# A minibinder against an O-acyltransferase WSD1-like domain

The starting design is a 94-residue minibinder that lays a strand and a helix against its target, an O-acyltransferase WSD1-like N-terminal domain-containing protein from Actinomycetota. All structures and binding changes here are computational predictions, not measurements.

Target sequence: MPAERLTALDASFLYLEKPGVHMHVAGLSIFGPREDGTHLTYDDVERVVEARLRLAPRLRRKLLAVPGNISRPVWVDDDRFDLDFHLRRASVPSPGGRFELERAAGRVLSRPLDRTKPLWELYVFEDLAEDRTAVLLKLHHAMADGIGG

Starting design: MTDVLSSDGLPLPADTEFYFLANGDPDDEDASNPPLRVVIEEPVDGDPDEITLRIYSPDGDEATVTIPRDPDGDDFLAFLLDIIEAADRHFLRR

Folding the sequences together gives this model.
């Protein structure tokens, strides 16, 4: 698979990212309980993601800086990809309502991603009020644009 | 029962909500941009192979974006990525 070069626009998002400046986006999904009264668990999310990761190959790619910075970084396969690194279990303070969830999501979004890994993390928030479960998929802007969806 | 992501895989509960978030102030760990609410709509007269996302900003602006429906209905991860990319493209890029 040939390495895909990061576009100039996407590189500008990375060059803006420095200590204290982060360029992250996320989707937050909030699920109520199922019809049978059970709720979505971390293990359910893990099973789904593991089964479907092959359909999103960009999630297994990382950026490699070109020596001497003579050109923009390139996307390369992460041959040491570890799903356990990317899937995170998170908690929300009691009572676990919308306010607490939004603050927790804000904290997650503000933290920098590890730039030596594929630029995403997925968080599962269990034990929310009303038997709800939340899933937050955090991406760097560079990965969101490169998906081209 | 379930709608857009309903498949043989992971059925979605009827009261599922979706939001798009982007960076707030990176020096304030409690701050974030207000979330955009994303509502998945079945088009009344639309193409059944498409899904309409209605995206609401907190200040009352709204936009609609059409994305392809997964014909197998089973790619939860790709669907979440499509939501994020569509919202990012419409509200944050330019």
């Amino acid at each position: 698979m040939p390495a895909e070069r990061l576009t100039a626009l996407d590189a500008s998002f990375l060059y803006l990212e420095k200590p204290g400046v982060h360029m992250h986006v996320a989707g937050l999904s909030i699920f109520g309980p199922r019809e049978d009264g059970t709720h979505l668990t971390y293990d359910d999310v893990e099973r789904v993601v593991e089964a479907r990761l092959r359909l999103a190959p960009r999630l297994r790619r990382k950026l490699l800086a070109v020596p001497g910075n003579i050109s923009r970084p390139v996307w390369v396969d992460d041959d040491r990809f570890d799903l356990d690194f990317h899937l995170r279990r998170a908690s929300v303070p009691s009572p676990g309502g919308r306010f607490e969830l939004e603050r927790a999501a804000g904290r997650v979004l503000s933290r920098p991603l590890d730039r030596t890994k594929p630029l995403w993390e997925l968080y599962v928030f269990e034990d929310l009020a009303e038997d709800r479960t939340a899933v937050l998929l955090k991406l760097h802007h560079a990965m969101a644009d490169g998906i081209g969806g | 029962m379930t709608d857009v992501l309903s498949s043989d895989g992971l059925p979605l509960p009827a009261d599922t909500e979706f939001y798009f978030l982007a960076n707030g102030d990176p020096d304030d760990e409690d701050a974030s941009n207000p979330p955009l609410r994303v509502v998945i709509e079945e088009p009344v007269d639309g193409d059944p192979d498409e899904i309409t996302l209605r995206i609401y900003s907190p200040d009352g602006d709204e936009a609609t974006v059409t994305i392809p429906r997964d014909p197998d209905g089973d790619d939860f991860l790709a669907f979440l990525l499509d939501i994020i990319e569509a919202a990012d493209r419409h509200f944050l890029r330019r």

The binder's strand pairs with the target's through backbone hydrogen bonds: Glu17 to target Ile30, Tyr19 to target Leu28, and Leu21 to target Ala26. The binder's helix rests Phe76, Leu77, Leu81 and Ile84 on a largely nonpolar surface, while its loops reach charged residues at the rim.

Each trial mutates the binder and is compared with the baseline, the best design so far.

## The loops and the end of the helix

Problem: Trial 1 makes E29Q+D88F. How does it rank?

Solution: It ranks far lower, so the baseline stays. Loop residue Glu29 only grazes target Arg107 and Ser110, while Asp88, on the helix, hydrogen-bonds to target His141. Phenylalanine cannot keep that bond, a plausible cost, but the variant has no reliable pose and either mutation could be responsible.

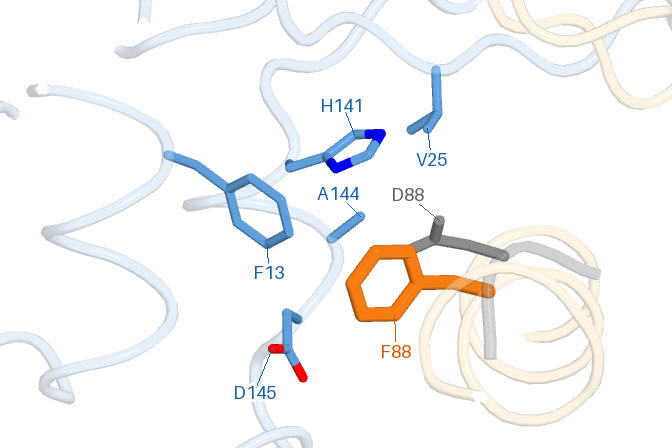
D88F near target His141, Ala144 and Asp145, with the old side chain gray, the new one orange and target residues blue. The close-ups each come from a single predicted structure, whose polar contacts are dashed; only those that persist from model to model count as bonds in the text.

Problem: What does L10I+A22G do in trial 2?

Solution: The pair is predicted to impair binding and is dropped. Leu10, in a loop, lies against target Leu40, whereas Ile10 finds no lasting contact. On the strand, Ala22 brushes target His24, Val25 and Leu109; Gly22 brushes only His24. The pose shifts, and although Leu21 gains packing, Tyr19 loses its packing on target Arg98. Poorer loop fit and a more flexible strand may both contribute.

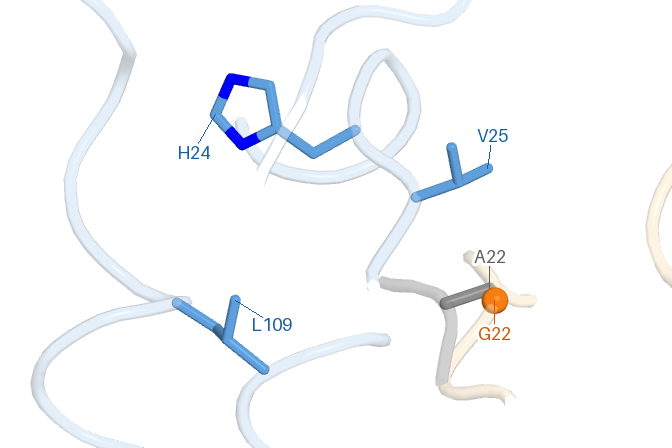
A22G beside target His24, Val25 and Leu109.

Problem: Trial 3 tries D75E+L92V. What follows?

Solution: Predicted affinity is lower, and neither mutation is kept. Asp75, just before the helix, rests on target Leu55, and Leu92, at its far end, on target His141. Lengthening one and shortening the other could spoil both fits, but the variant cannot be placed with confidence.

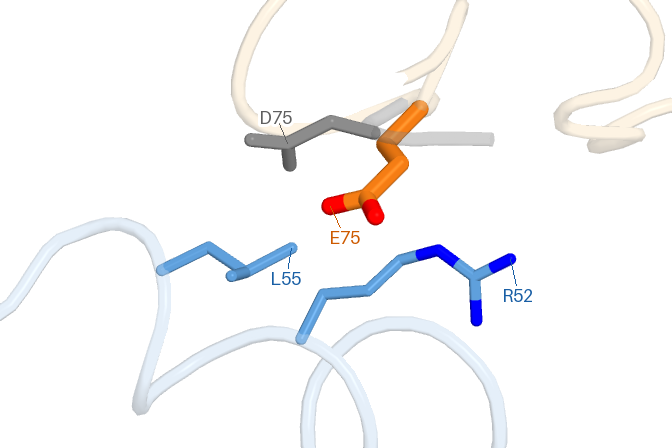
D75E near target Arg52 and Leu55.

Problem: How does P13M+D75E fare in trial 4?

Solution: It ranks much lower and is discarded, with no dependable pose. Pro13 only skims target Gly32, but its rigid ring may shape the loop leading into the strand. Glu75 again replaces the aspartate lying on target Leu55; since it is never tested alone, its share is unknown.

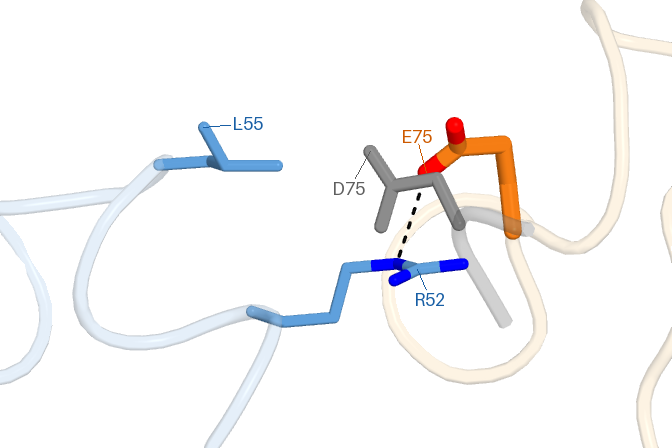
D75E with target Arg52 and Leu55.

## The paired strand and the helix beside it

Problem: Trial 5 introduces L21N+R93N. What is the effect?

Solution: Predicted affinity falls sharply, leaving the baseline unchanged. Leu21 packs against target Leu28, and Arg93, in the tail, forms a salt bridge with target Asp145. Asparagine supplies neither a nonpolar surface nor a positive charge, so either loss could matter. No convincing pose emerges.

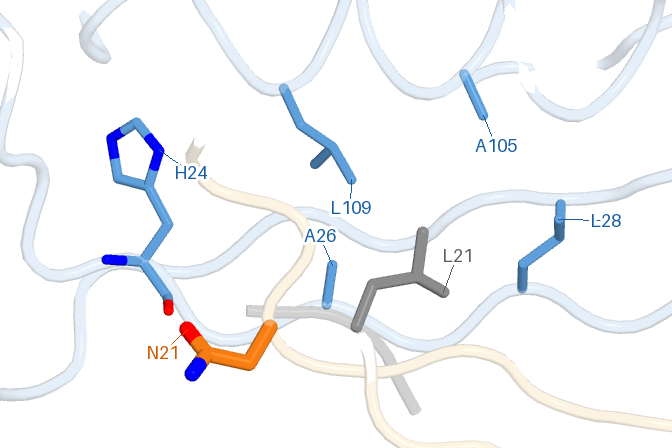
L21N among target Ala26, Leu28, Ala105 and Leu109.

Problem: Where does Y19W+L21F rank in trial 6?

Solution: It ranks far below the baseline and is set aside. Tyr19 lies against target Ile30 and Arg98 and hydrogen-bonds to the arginine. Tryptophan lacks its hydroxyl, and both new side chains are bulkier, so crowding near target Leu28 is possible, though the pose is too uncertain to show it.

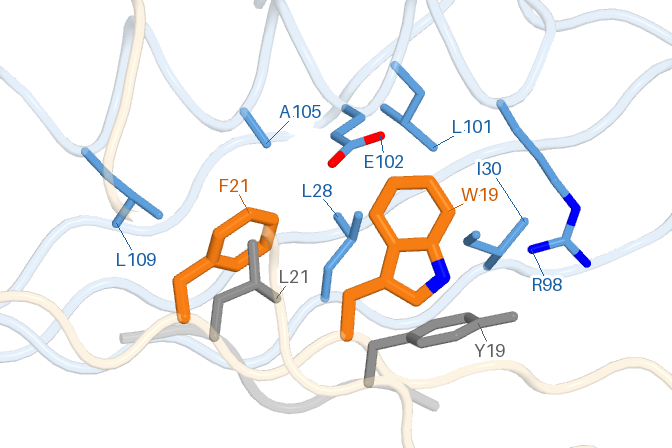
Y19W+L21F near target Leu28, Ile30, Arg98 and Leu109.

Problem: Trial 7 changes the helix with A78Q+I83F. What happens?

Solution: The pair is predicted to improve binding and becomes the baseline. Neither original residue has a persistent target contact. Gln78 lightly touches target Leu55, Ala56 and Arg58, and Phe83 settles on target Gly27, where the absence of a side chain probably leaves room for a ring. Arg93 gains a hydrogen bond to target His141's backbone, while some packing elsewhere is lost. Neither mutation can be credited alone.

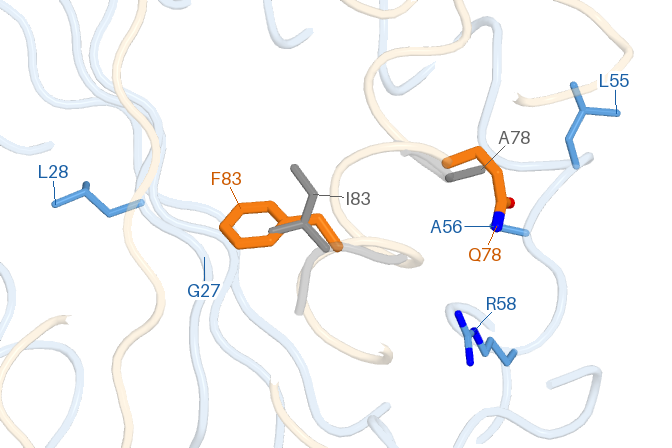
A78Q+I83F with target Gly27, Leu55, Ala56 and Arg58.

Problem: What comes of T16N+R93E in trial 8?

Solution: Predicted affinity is much lower, so both are dropped. Thr16, just before the strand, packs on target Phe31, and Arg93 sits against target His141 and Asp145. Asparagine loses threonine's methyl group, and glutamate could repel Asp145. Without a trustworthy pose, these remain inferences.

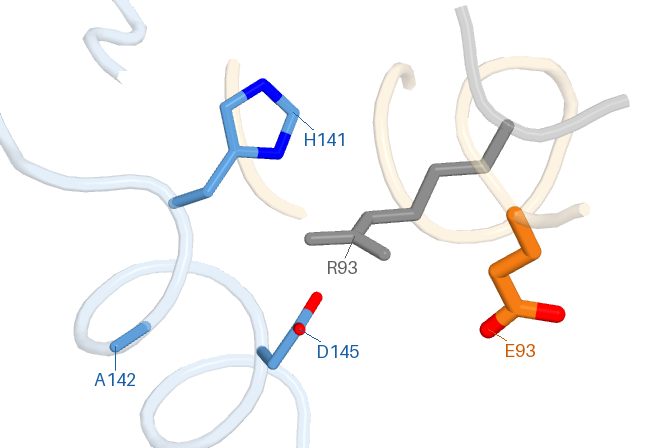
R93E beside target His141, Ala142 and Asp145.

Problem: Trial 9 makes F20L alone. How does it compare?

Solution: It ranks far lower and is not retained. Phe20 projects from the strand onto target Val25. Leucine is also nonpolar, yet the variant has no reliable placement, suggesting that the ring's size or flatness matters, either against the target or within the binder.

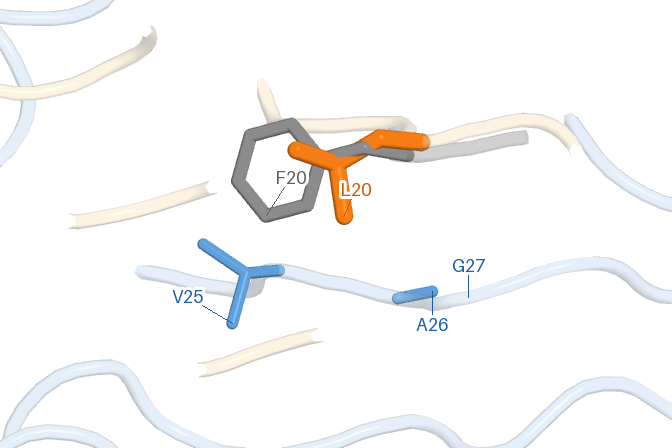
F20L near target Val25, Ala26 and Gly27.

## The flanking loops and their neighbors

Problem: How does P26Y+F83L rank in trial 10?

Solution: It ranks much lower, and the baseline holds. Loop residue Pro26 rests on target Gly20, and Phe83 on target Gly27. Tyrosine may disturb the loop, and leucine may cover the glycine less well than a ring. The variant yields no clear pose to separate these possibilities.

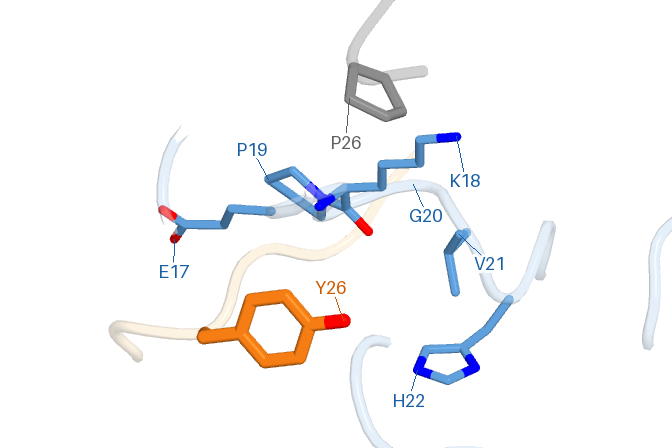
P26Y laid onto the earlier design's pose, near target Pro19, Gly20 and Val21.

Problem: Trial 11 tests P13Y. What is predicted?

Solution: It is predicted to impair binding severely and is discarded. In this baseline, Pro13 packs against target Phe31 and Gly32. Tyrosine, like methionine earlier, leaves the pose uncertain, consistent with a need for proline's compact shape or backbone restraint.

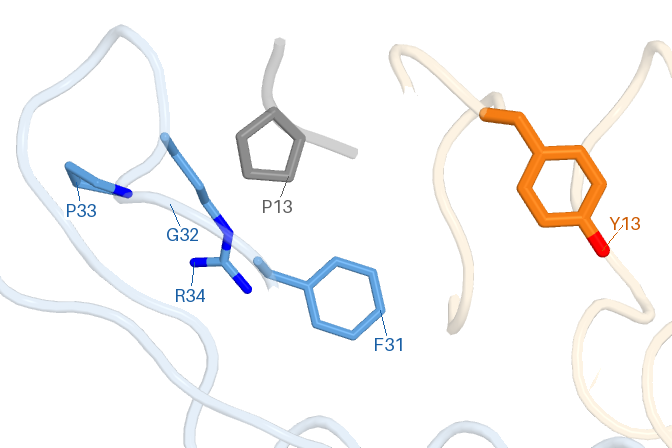
P13Y laid onto the earlier design's pose, near target Phe31, Gly32, Pro33 and Arg34.

Problem: What does S7L do in trial 12?

Solution: Predicted affinity is higher, and Leu7 joins the baseline. Ser7, in the N-terminal loop, has no consistent contact, whereas leucine reaches target Leu40 and Val48. Covering this nonpolar patch probably anchors the loop. Neighboring Asp8 now packs on target Val48 and forms a salt bridge with target Arg47, though it also approaches the like-charged target Asp44.

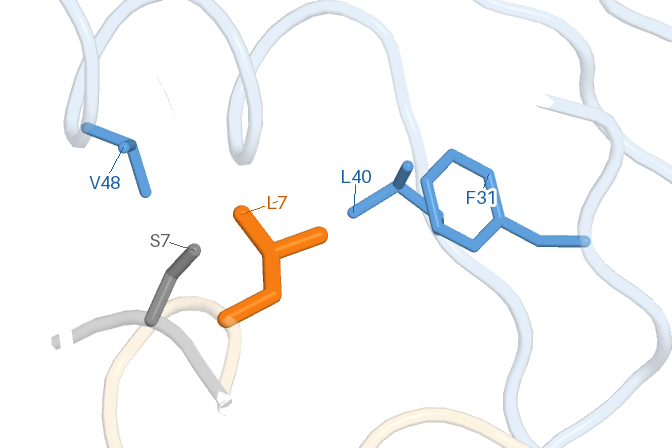
S7L with target Phe31, Leu40 and Val48.

Problem: Trial 13 combines D8W+A22V. How does it fare?

Solution: It ranks lower and is not carried forward. Trp8 lies on target Leu40 and Val48, removing the like-charge pairing but also the salt bridge to target Arg47. Leu7 loses its contact with Val48, perhaps displaced by the ring. Val22 brushes the same target residues as alanine, so its contacts explain little, though it cannot be ruled out.

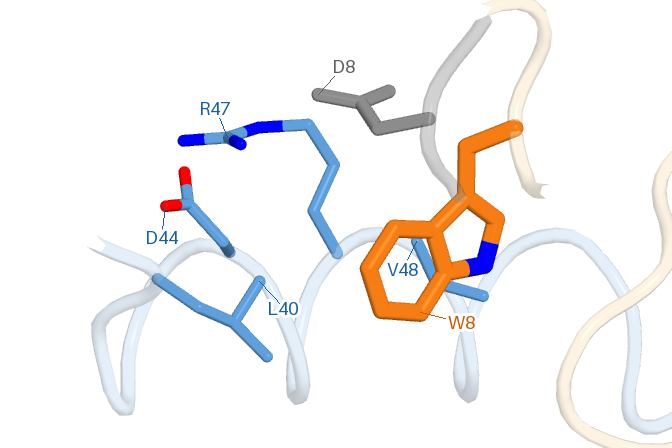
D8W among target Leu40, Asp44, Arg47 and Val48.

## Around the target's central strand

Problem: What is the effect of G73D+I84T in trial 14?

Solution: The pair ranks higher and becomes the baseline. Gly73, in the loop before the helix, has no stable contact; Asp73 forms a salt bridge with target Arg52. Thr84 gives up isoleucine's packing on target Val25 and Leu137, keeps that on target Ala26, Gly27 and Leu139, and hydrogen-bonds to Gly27's backbone. The new polar contacts may outweigh the lost packing and Asp88's approach to target Asp145, but the mutations' shares are unresolved.

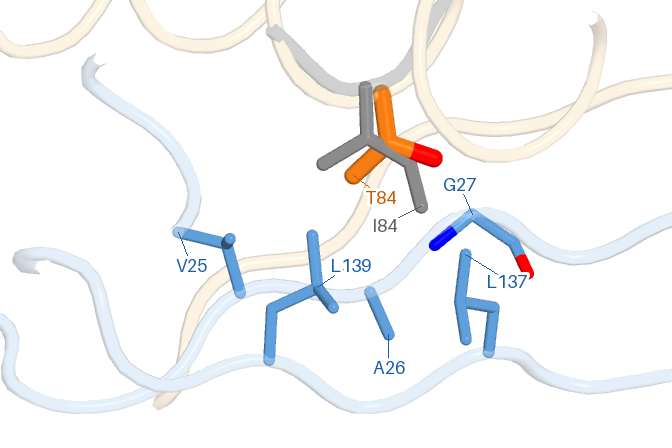
I84T near target Val25, Ala26, Gly27, Leu137 and Leu139.

Problem: Trial 15 makes L21I. Where does it rank?

Solution: It ranks far lower, so Leu21 stays. Leucine packs against target Leu28 and Leu109; its isomer, branched closer to the backbone, gives no credible pose. Together with the paired asparagine and phenylalanine trials, this suggests that the site needs leucine's shape as well as its nonpolar character.

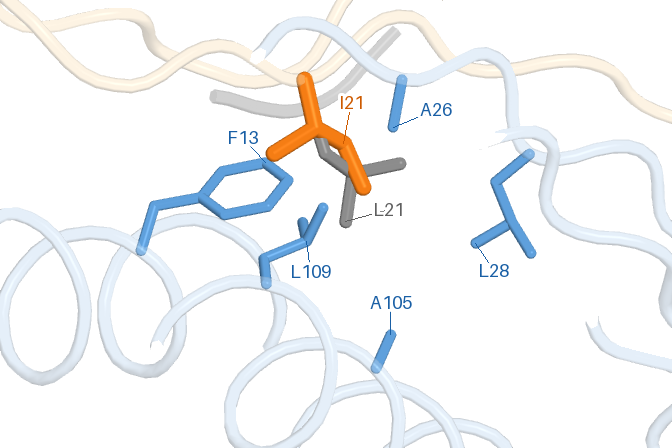
L21I among target Ala26, Leu28, Ala105 and Leu109.

## The whole interface

The best design comes from trial 14 and carries S7L+G73D+A78Q+I83F+I84T. It ranks far above the start, with a confidently predicted interface.

Final design: MTDVLSLDGLPLPADTEFYFLANGDPDDEDASNPPLRVVIEEPVDGDPDEITLRIYSPDGDEATVTIPRDPDDDDFLQFLLDFTEAADRHFLRR

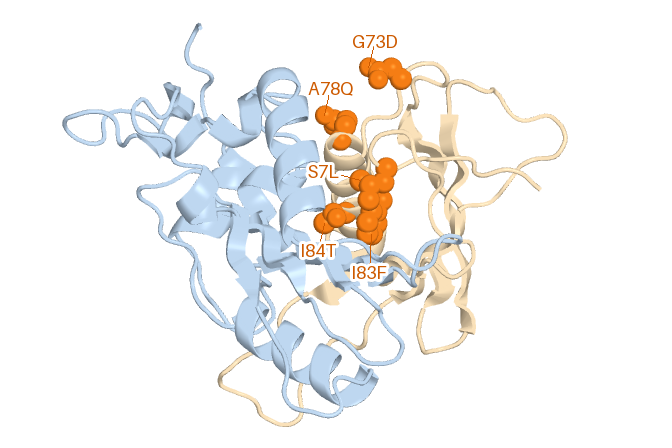
The final complex, with the target pale blue, the binder pale orange and side chains that differ from the start as orange spheres.

The predictions favor a binder strand paired with target Ala26, Leu28 and Ile30, carrying Glu17 and Tyr19 toward target Arg98, an aromatic ring at 20 and leucine at 21. Before the strand, they favor proline at 13 and a nonpolar Leu7 over target Leu40 and Val48.

On the helix, Phe76, Leu77 and Leu81 supply nonpolar packing. With less certainty, since they arrive in paired mutations, the predictions favor a ring at 83 and a small hydrogen-bonding side chain at 84, both over target Gly27. At the rim, acidic Asp8, Asp15, Asp73 and Glu85 complement target Arg47, Arg132, Arg52 and Arg58, while Asp88 and Leu92 meet target His141.

The clearest things to avoid are tyrosine at 13 and even the conservative swaps F20L and L21I. Paired trials also caution against added bulk at 8 or 19, glutamate at 75, and replacing Ala22, Asp88 or Arg93.